Designing a nanobody against a DUF1737 domain-containing protein

How does a binder grip a surface where charged and polar side chains sit among small nonpolar patches? Covering a polar group strips away its water, a cost that new interactions must repay. This site on a DUF1737 domain-containing protein from Paracoccaceae poses that problem across helices, strands and loops.

Target sequence: MSTLYRFLSEQDTSAFCHKVSKALAQGWTLYGSPTQSFDATYGVMRCGQAVIKEVAADYTPDMKLGEQ

Starting nanobody: EVQLVESGGGLVEAGGSLRLSCVASGLTDDIEALAWFRQVPGQEREFVSHIYWIGGSTYYADSVKGRFTISRDNAKNAMYLQMNELKPDDTAVYYCAARDSDNDDYSGESYADFWGQGTQVTVSS

Predicted complex (target, then binder):
Amino acid sequence: MSTLYRFLSEQDTSAFCHKVSKALAQGWTLYGSPTQSFDATYGVMRCGQAVIKEVAADYTPDMKLGEQ
Amino acid sequence: EVQLVESGGGLVEAGGSLRLSCVASGLTDDIEALAWFRQVPGQEREFVSHIYWIGGSTYYADSVKGRFTISRDNAKNAMYLQMNELKPDDTAVYYCAARDSDNDDYSGESYADFWGQGTQVTVSS
Repeated sequence: MSTLYRFLSEQDTSAFCHKVSKALAQGWTLYGSPTQSFDATYGVMRCGQAVIKEVAADYTPDMKLGEQ
Repeated sequence: EVQLVESGGGLVEAGGSLRLSCVASGLTDDIEALAWFRQVPGQEREFVSHIYWIGGSTYYADSVKGRFTISRDNAKNAMYLQMNELKPDDTAVYYCAARDSDNDDYSGESYADFWGQGTQVTVSS
């Protein structure tokens, strides 16, 4: 078994909330507090949230994390 | 296989309008957003606008906000970019792009997983 890690990110809109909610529905769990940071290139806030998932297989760098 | 085909580019005078279309085929449930990027020769593709598939949230680069409008037509699997008040600086090849929900990259051209061939927009002064 292995623990997989993703750091989900999106601009500060409802799209971020939907992105996180979709990951939760697929079996990921929240890890730690969400973050916000300023994206100076576009003058907007950007949100982030780490999520983790336990999987039966060993971690492999050869596949996308969401497919493992 | 995801395929994206742009159309609607052309030559237009400054202050004019154009509407770009992107017809998508092969979209899977894993596609989370469609986007427009543009590219001037010798530069990386730059973000213009995106529309999030679930919830329909839209976002625009500051340089086009208030002038460009992204929209979609689910029945036609199409996305549109209405470009008003065009400026010479808007001259570029415009690309339709699609982002997979499993993509963990958020910067530059790695933002998107699938790209169209591009359509030229030229704004004359």

All structures and effects here come from computed predictions of the interface, not from measurement. Residues are numbered sequentially along each chain, without an antibody numbering scheme.

Initially, the binder's CDR1 meets target K19 and K22, its CDR2 lies against Q11, A15, H18 and V44, and its CDR3 reaches R6, S9 and the target's C-terminal end. Each round mutates the running best, beginning with this design.

Round 1. D30S+Y52R is expected to be a weaker binder. Beforehand, binder D30 only grazes target K22, while Y52 in CDR2 rests on target A15. Arginine may suit that small nonpolar side chain poorly, but the variant cannot be placed reliably, and neither mutation can be blamed alone.

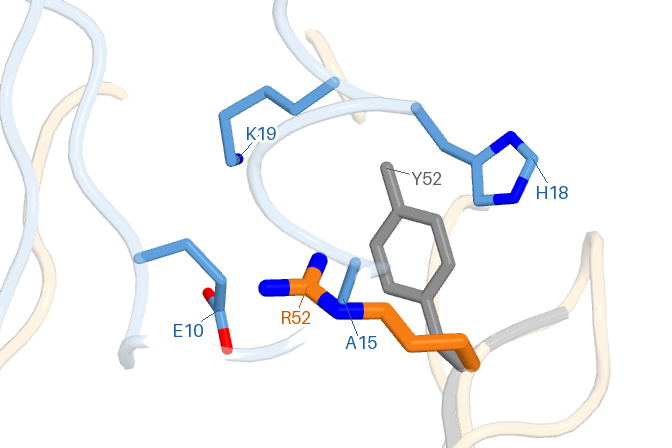
Y52R is overlaid on the earlier pose, with the old side chain gray, the new one orange, and target E10, A15, H18 and K19 blue. Throughout, dashed lines are the polar contacts of just the one model drawn; the text follows the consensus of the predictions, so the two can differ.

Round 2. With D29Q+D30Q, predicted binding is weaker. Both CDR1 aspartates lie by target K22, and D29 makes a backbone hydrogen bond to it. No dependable pose emerges, though removing negative charge near a lysine plausibly costs some attraction.

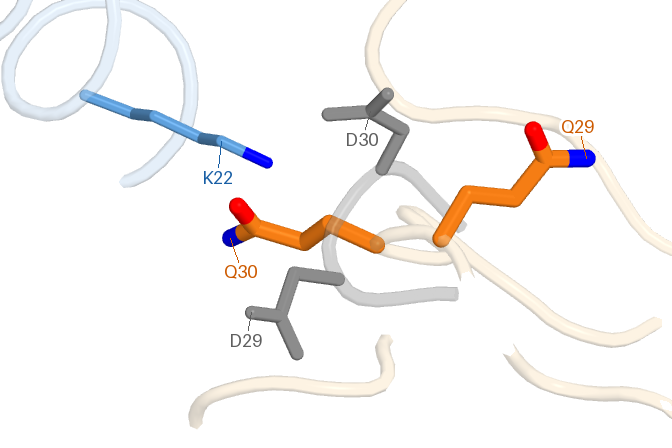
D29Q+D30Q is overlaid on the earlier pose beside target K22.

Round 3. E32L makes predicted binding stronger and becomes the running best. This CDR1 position gives up a salt bridge with target K19 to nestle against E10 and A15. The pose shifts: binder H50 and Y52 gain hydrogen bonds to target Q11, and binder D102 escapes the like charge of target E67, although binder S101 loses its backbone bond to target R6. Nonpolar packing and the new fit apparently outweigh the lost ion pair.

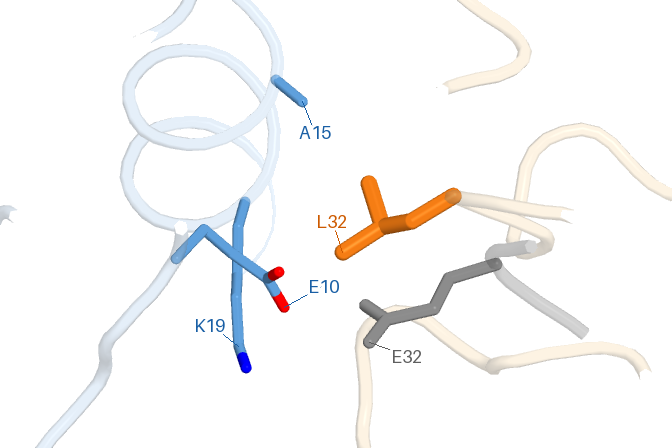
E32L is shown with target E10, A15 and K19.

Round 4. Y59F+R99S gives much weaker predicted binding. In the running best, CDR2's Y59 hydrogen-bonds to the backbone of target Y42, and CDR3's R99 forms a salt bridge with target E10, despite sitting near positive K19 and R46. The mutations remove a hydroxyl and a charge. Either loss could matter, and the variant's placement is uncertain.

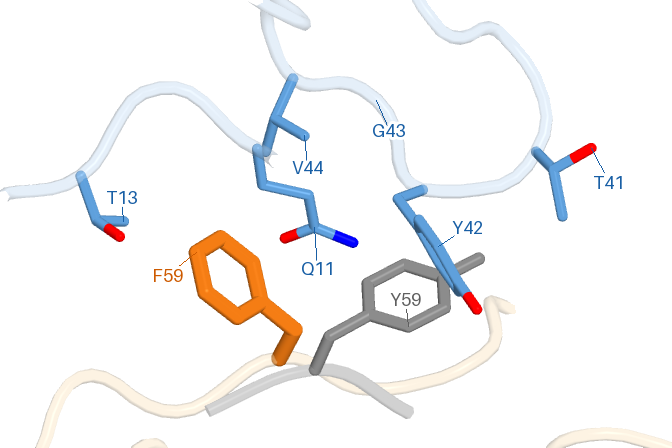
Y59F is shown among target Q11, Y42 and V44.

Round 5. Y52H+I54S is expected to be a much weaker binder. Binder Y52 now spans target E10, Q11, T13 and A15, hydrogen-bonding to E10 and the Q11 backbone, while binder I54 leans on target H18. Smaller, more polar replacements probably cover this surface less well, although no trustworthy pose confirms it.

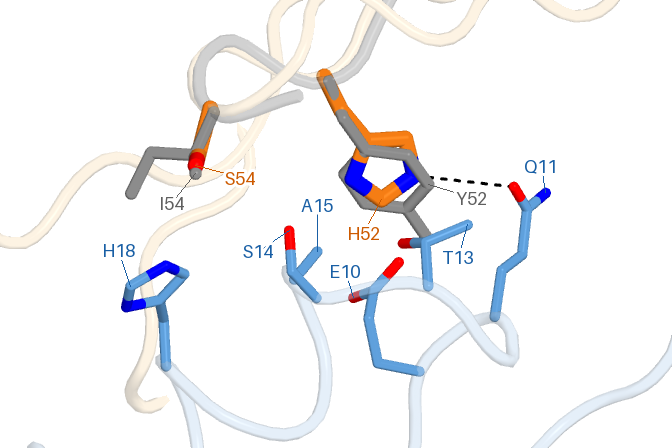
Y52H+I54S is shown facing target E10, Q11, A15 and H18.

Round 6. For D104F+Y106W, both in CDR3, predicted binding is much weaker. Binder D104 pairs with the charge of target R6, while Y106 hydrogen-bonds to the target's F7 backbone and touches S9 and R46. The variant has no reliable pose. Phenylalanine cannot keep the salt bridge, and tryptophan may be too bulky.

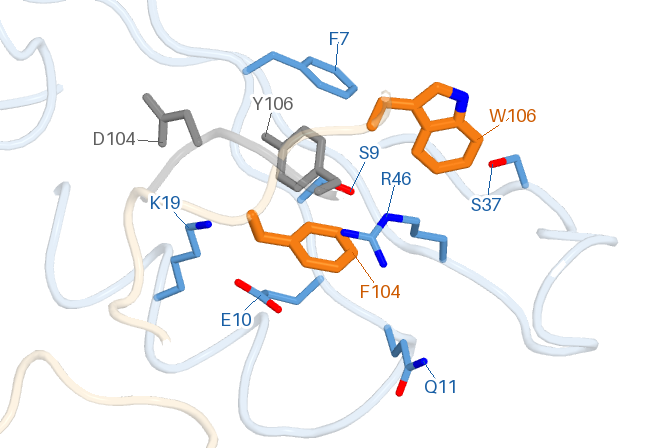
D104F+Y106W is overlaid on the earlier pose near target F7, S9 and R46.

Round 7. Y59L+Y106N is expected to be a much stronger binder, and both mutations are carried forward. Binder L59 loses the hydrogen bond to the target's Y42 backbone but keeps contact with Y42 and V44 and adds Q11. Binder N106 gives up target F7 and S9 and gains a hydrogen bond to R46. Leucine plausibly fits the nonpolar patch, and an amide oxygen suits arginine, but the credit cannot be divided.

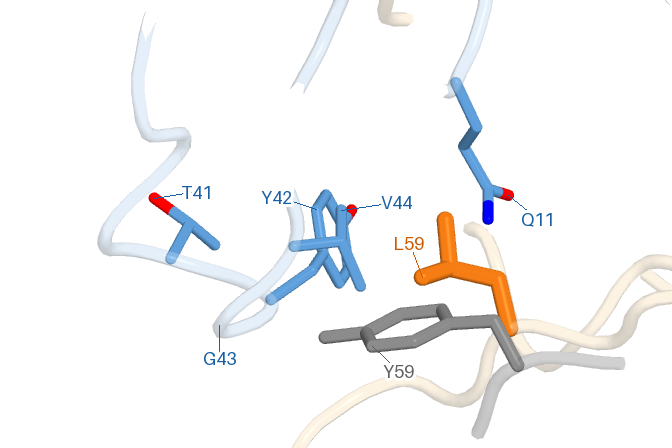
Y59L is shown among target Q11, Y42 and V44.

Round 8. L32G+S101R leaves predicted binding much weaker. Glycine removes the side chain that covers target E10 and A15 and may loosen CDR1. In CDR3, arginine replaces a serine hydrogen-bonded to target K22. Where the variant sits is unclear.

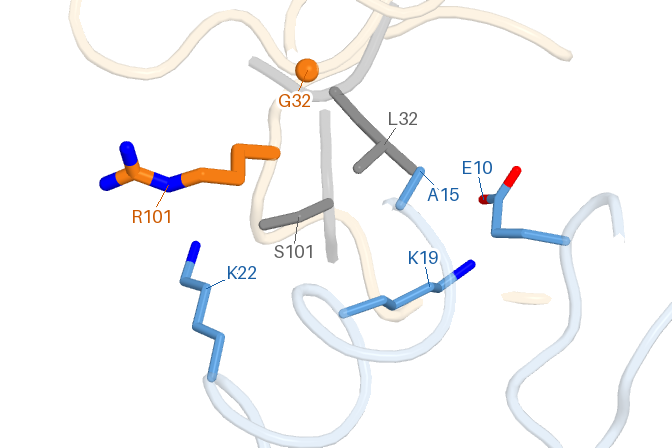
L32G+S101R is overlaid on the earlier pose with target E10, A15, K19 and K22.

Round 9. After Y52D+L59F, predicted binding is much weaker. Aspartate would replace the broad contact of binder Y52 with a negative charge near target E10, while phenylalanine would put a rigid ring against target Q11, Y42 and V44. Without a dependable pose, repulsion and crowding remain conjectures.

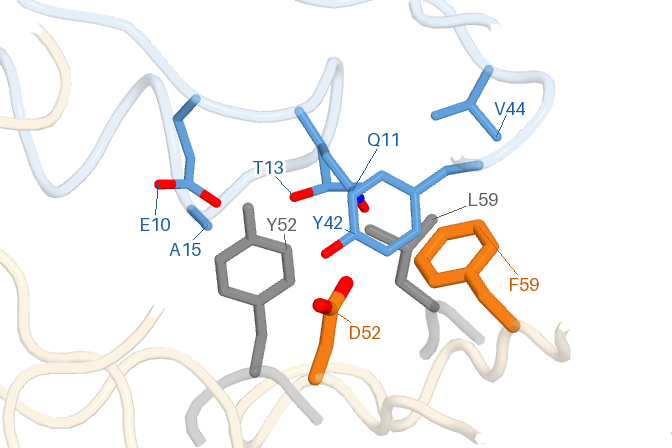
Y52D+L59F is shown with target E10, Q11, Y42 and V44.

Round 10. S101R alone is expected to be a weaker binder. The hydrogen bond to target K22 gives way to contact between two positive side chains, and binder D30 loses touch with that lysine. A new backbone bond from binder D102 to target R6 apparently fails to compensate. The loss is milder than in round 8, suggesting that L32G does harm of its own there.

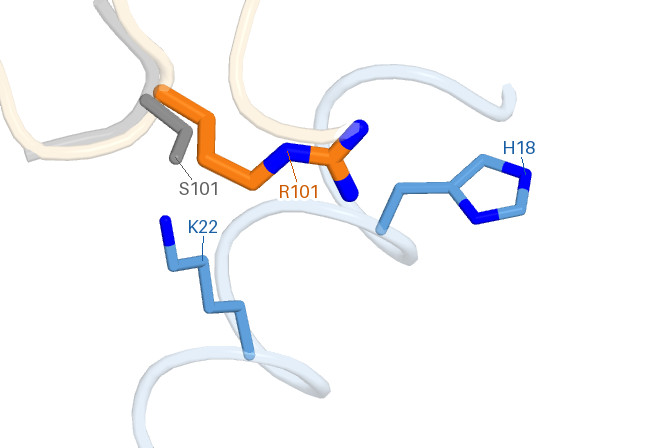
S101R is shown beside target H18 and K22.

Round 11. Y52W+S101H yields much weaker predicted binding. Tryptophan lacks the hydroxyl of binder Y52 and may fit poorly around target E10 and Q11, while histidine may not reproduce serine's bond to target K22. The variant cannot be positioned with confidence, so the cause stays open.

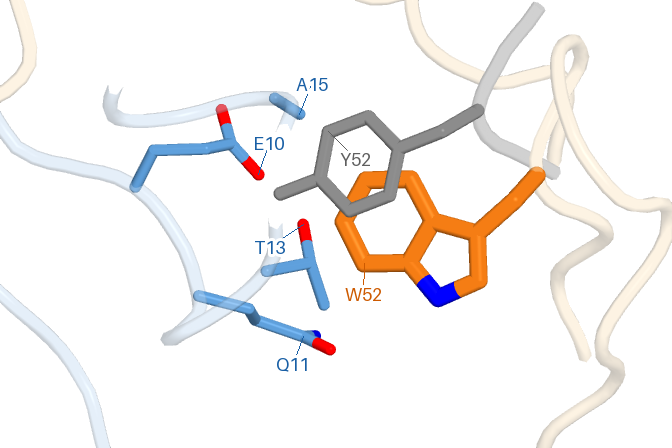
Y52W is shown with target E10, Q11, T13 and A15.

Round 12. Y52F+L59F is expected to be a much weaker binder. Binder position 52 keeps its ring but loses the hydroxyl available to target E10 and Q11. That loss is a tempting explanation, but the pose is uncertain, and L59F also changes the side chain facing target Y42 and V44.

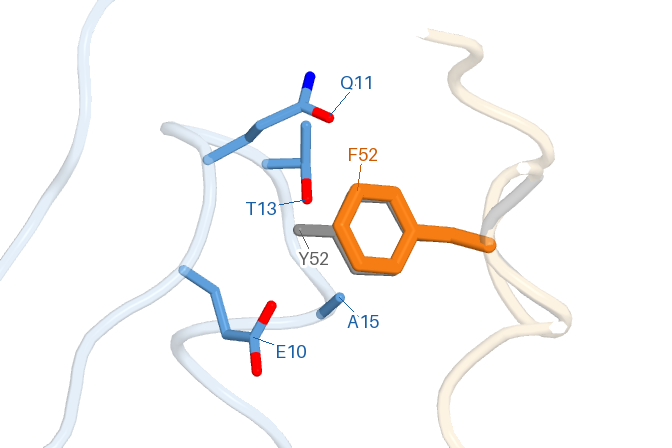
Y52F is overlaid on the earlier pose with target E10, Q11, T13 and A15.

Round 13. With S57T+D102R, predicted binding is stronger, making this the running best. In CDR2, T57 keeps serine's contact with target T13 and adds a hydrogen bond, and binder Y52 regains contact with T13. In CDR3, R102 lies against target G66, abandoning aspartate's salt bridge with K22. Binder D29 gains a backbone bond to target K22 as S101 loses its bond there, and binder D113 loses its salt bridge with target K64. A better fit around T13 may outweigh these losses, though neither mutation is tested alone.

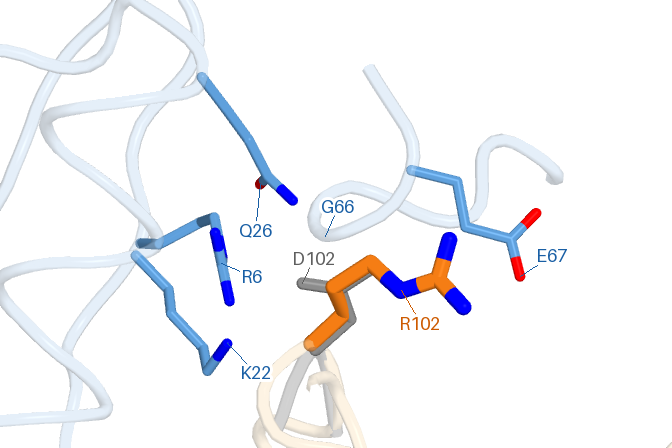
D102R is shown with target R6, K22, G66 and E67.

Round 14. Y52H makes predicted binding much weaker. Histidine still hydrogen-bonds to target E10 and touches Q11 and A15, but loses the Q11 backbone bond and the packing against E10 and T13. Binder T57 also loses its bond to target T13, and binder L59 its contact with Q11. Tyrosine's longer reach seems to support its neighbours.

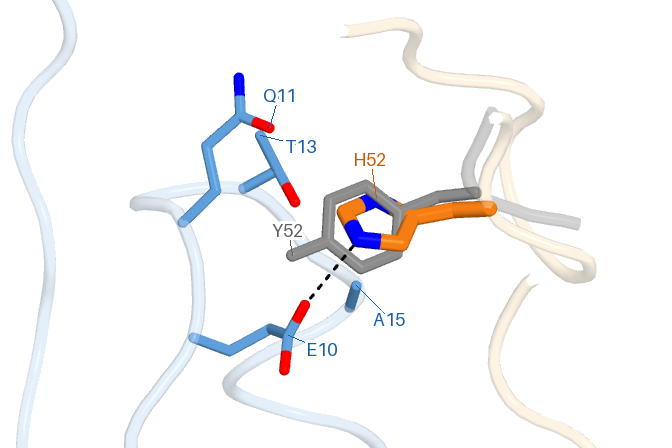
Y52H is shown with target E10, Q11, T13 and A15.

Round 15. Y52L is expected to be a much weaker binder. Leucine retains only the contact with target A15, and binder T57 parts from target T13 altogether. Nonpolar bulk alone appears unable to replace a ring that also makes hydrogen bonds.

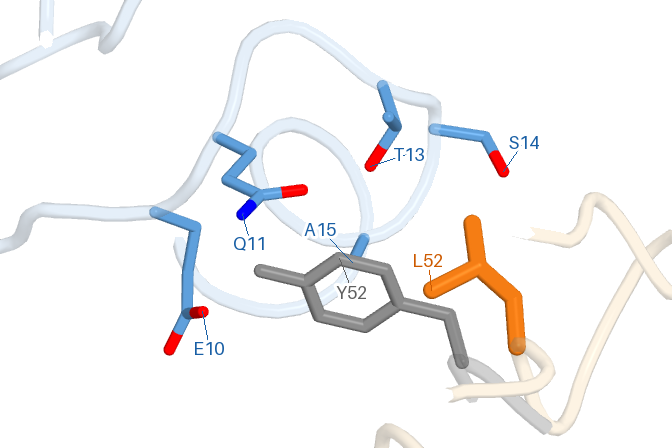
Y52L is shown with target E10, Q11, T13, S14 and A15.

Round 16. For L59I+N106Y, predicted binding is much weaker. Isoleucine branches nearer the backbone than leucine, which may spoil the fit against target Q11, Y42 and V44. Tyrosine replaces the amide that bonds to target R46. No reliable pose distinguishes these explanations.

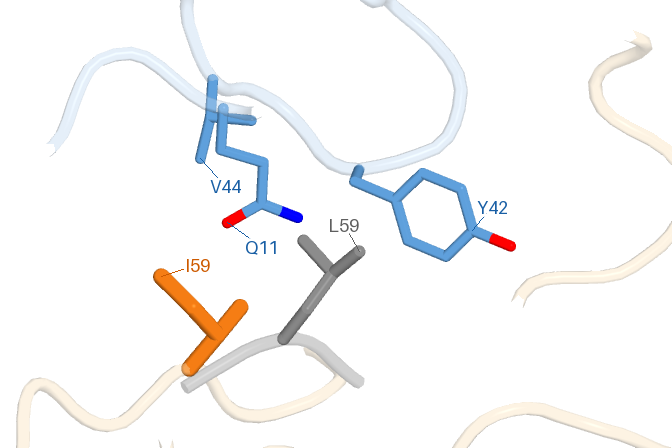
L59I is shown among target Q11, Y42 and V44.

The best design overall comes from round 13 and carries E32L+S57T+Y59L+D102R+Y106N. Its interface is modelled with confidence, and it is expected to be a much stronger binder than the starting nanobody.

Final sequence: EVQLVESGGGLVEAGGSLRLSCVASGLTDDILALAWFRQVPGQEREFVSHIYWIGGTTLYADSVKGRFTISRDNAKNAMYLQMNELKPDDTAVYYCAARDSRNDDNSGESYADFWGQGTQVTVSS

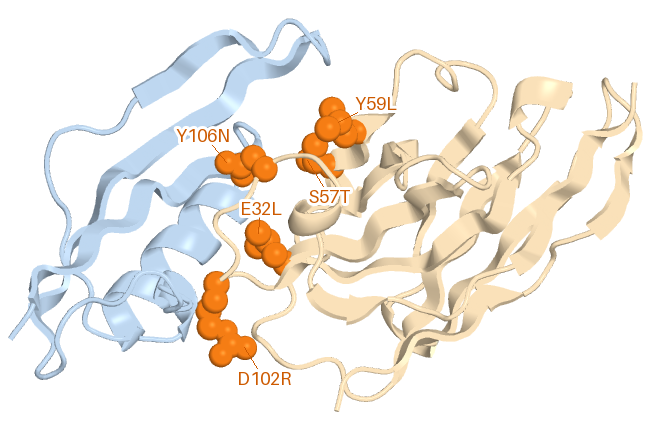
The whole final complex is shown with the target pale blue, the binder pale orange and the side chains that differ from the start as orange spheres.

What does this target want from a binder? The predictions most clearly favor tyrosine at binder position 52, where it combines broad packing with hydrogen bonds to target E10 and Q11. Around it they favor leucine at 32 against target E10 and A15. On the evidence of paired mutations, they also favor leucine at 59 against target Y42 and V44, asparagine at 106 for target R46, threonine at 57 for target T13, and arginine at 102 by target G66.

The favored design also keeps salt bridges from binder D30, R99 and D104 to target K22, E10 and R6 respectively, along with nonpolar I54 against target H18, though none of these is tested singly. The predictions argue against replacing binder Y52 or placing arginine at 101 beside target K22 and, less certainly, against neutralizing the aspartates at 29 and 30, shrinking 32 to glycine, or putting aromatic rings at 59 and 106.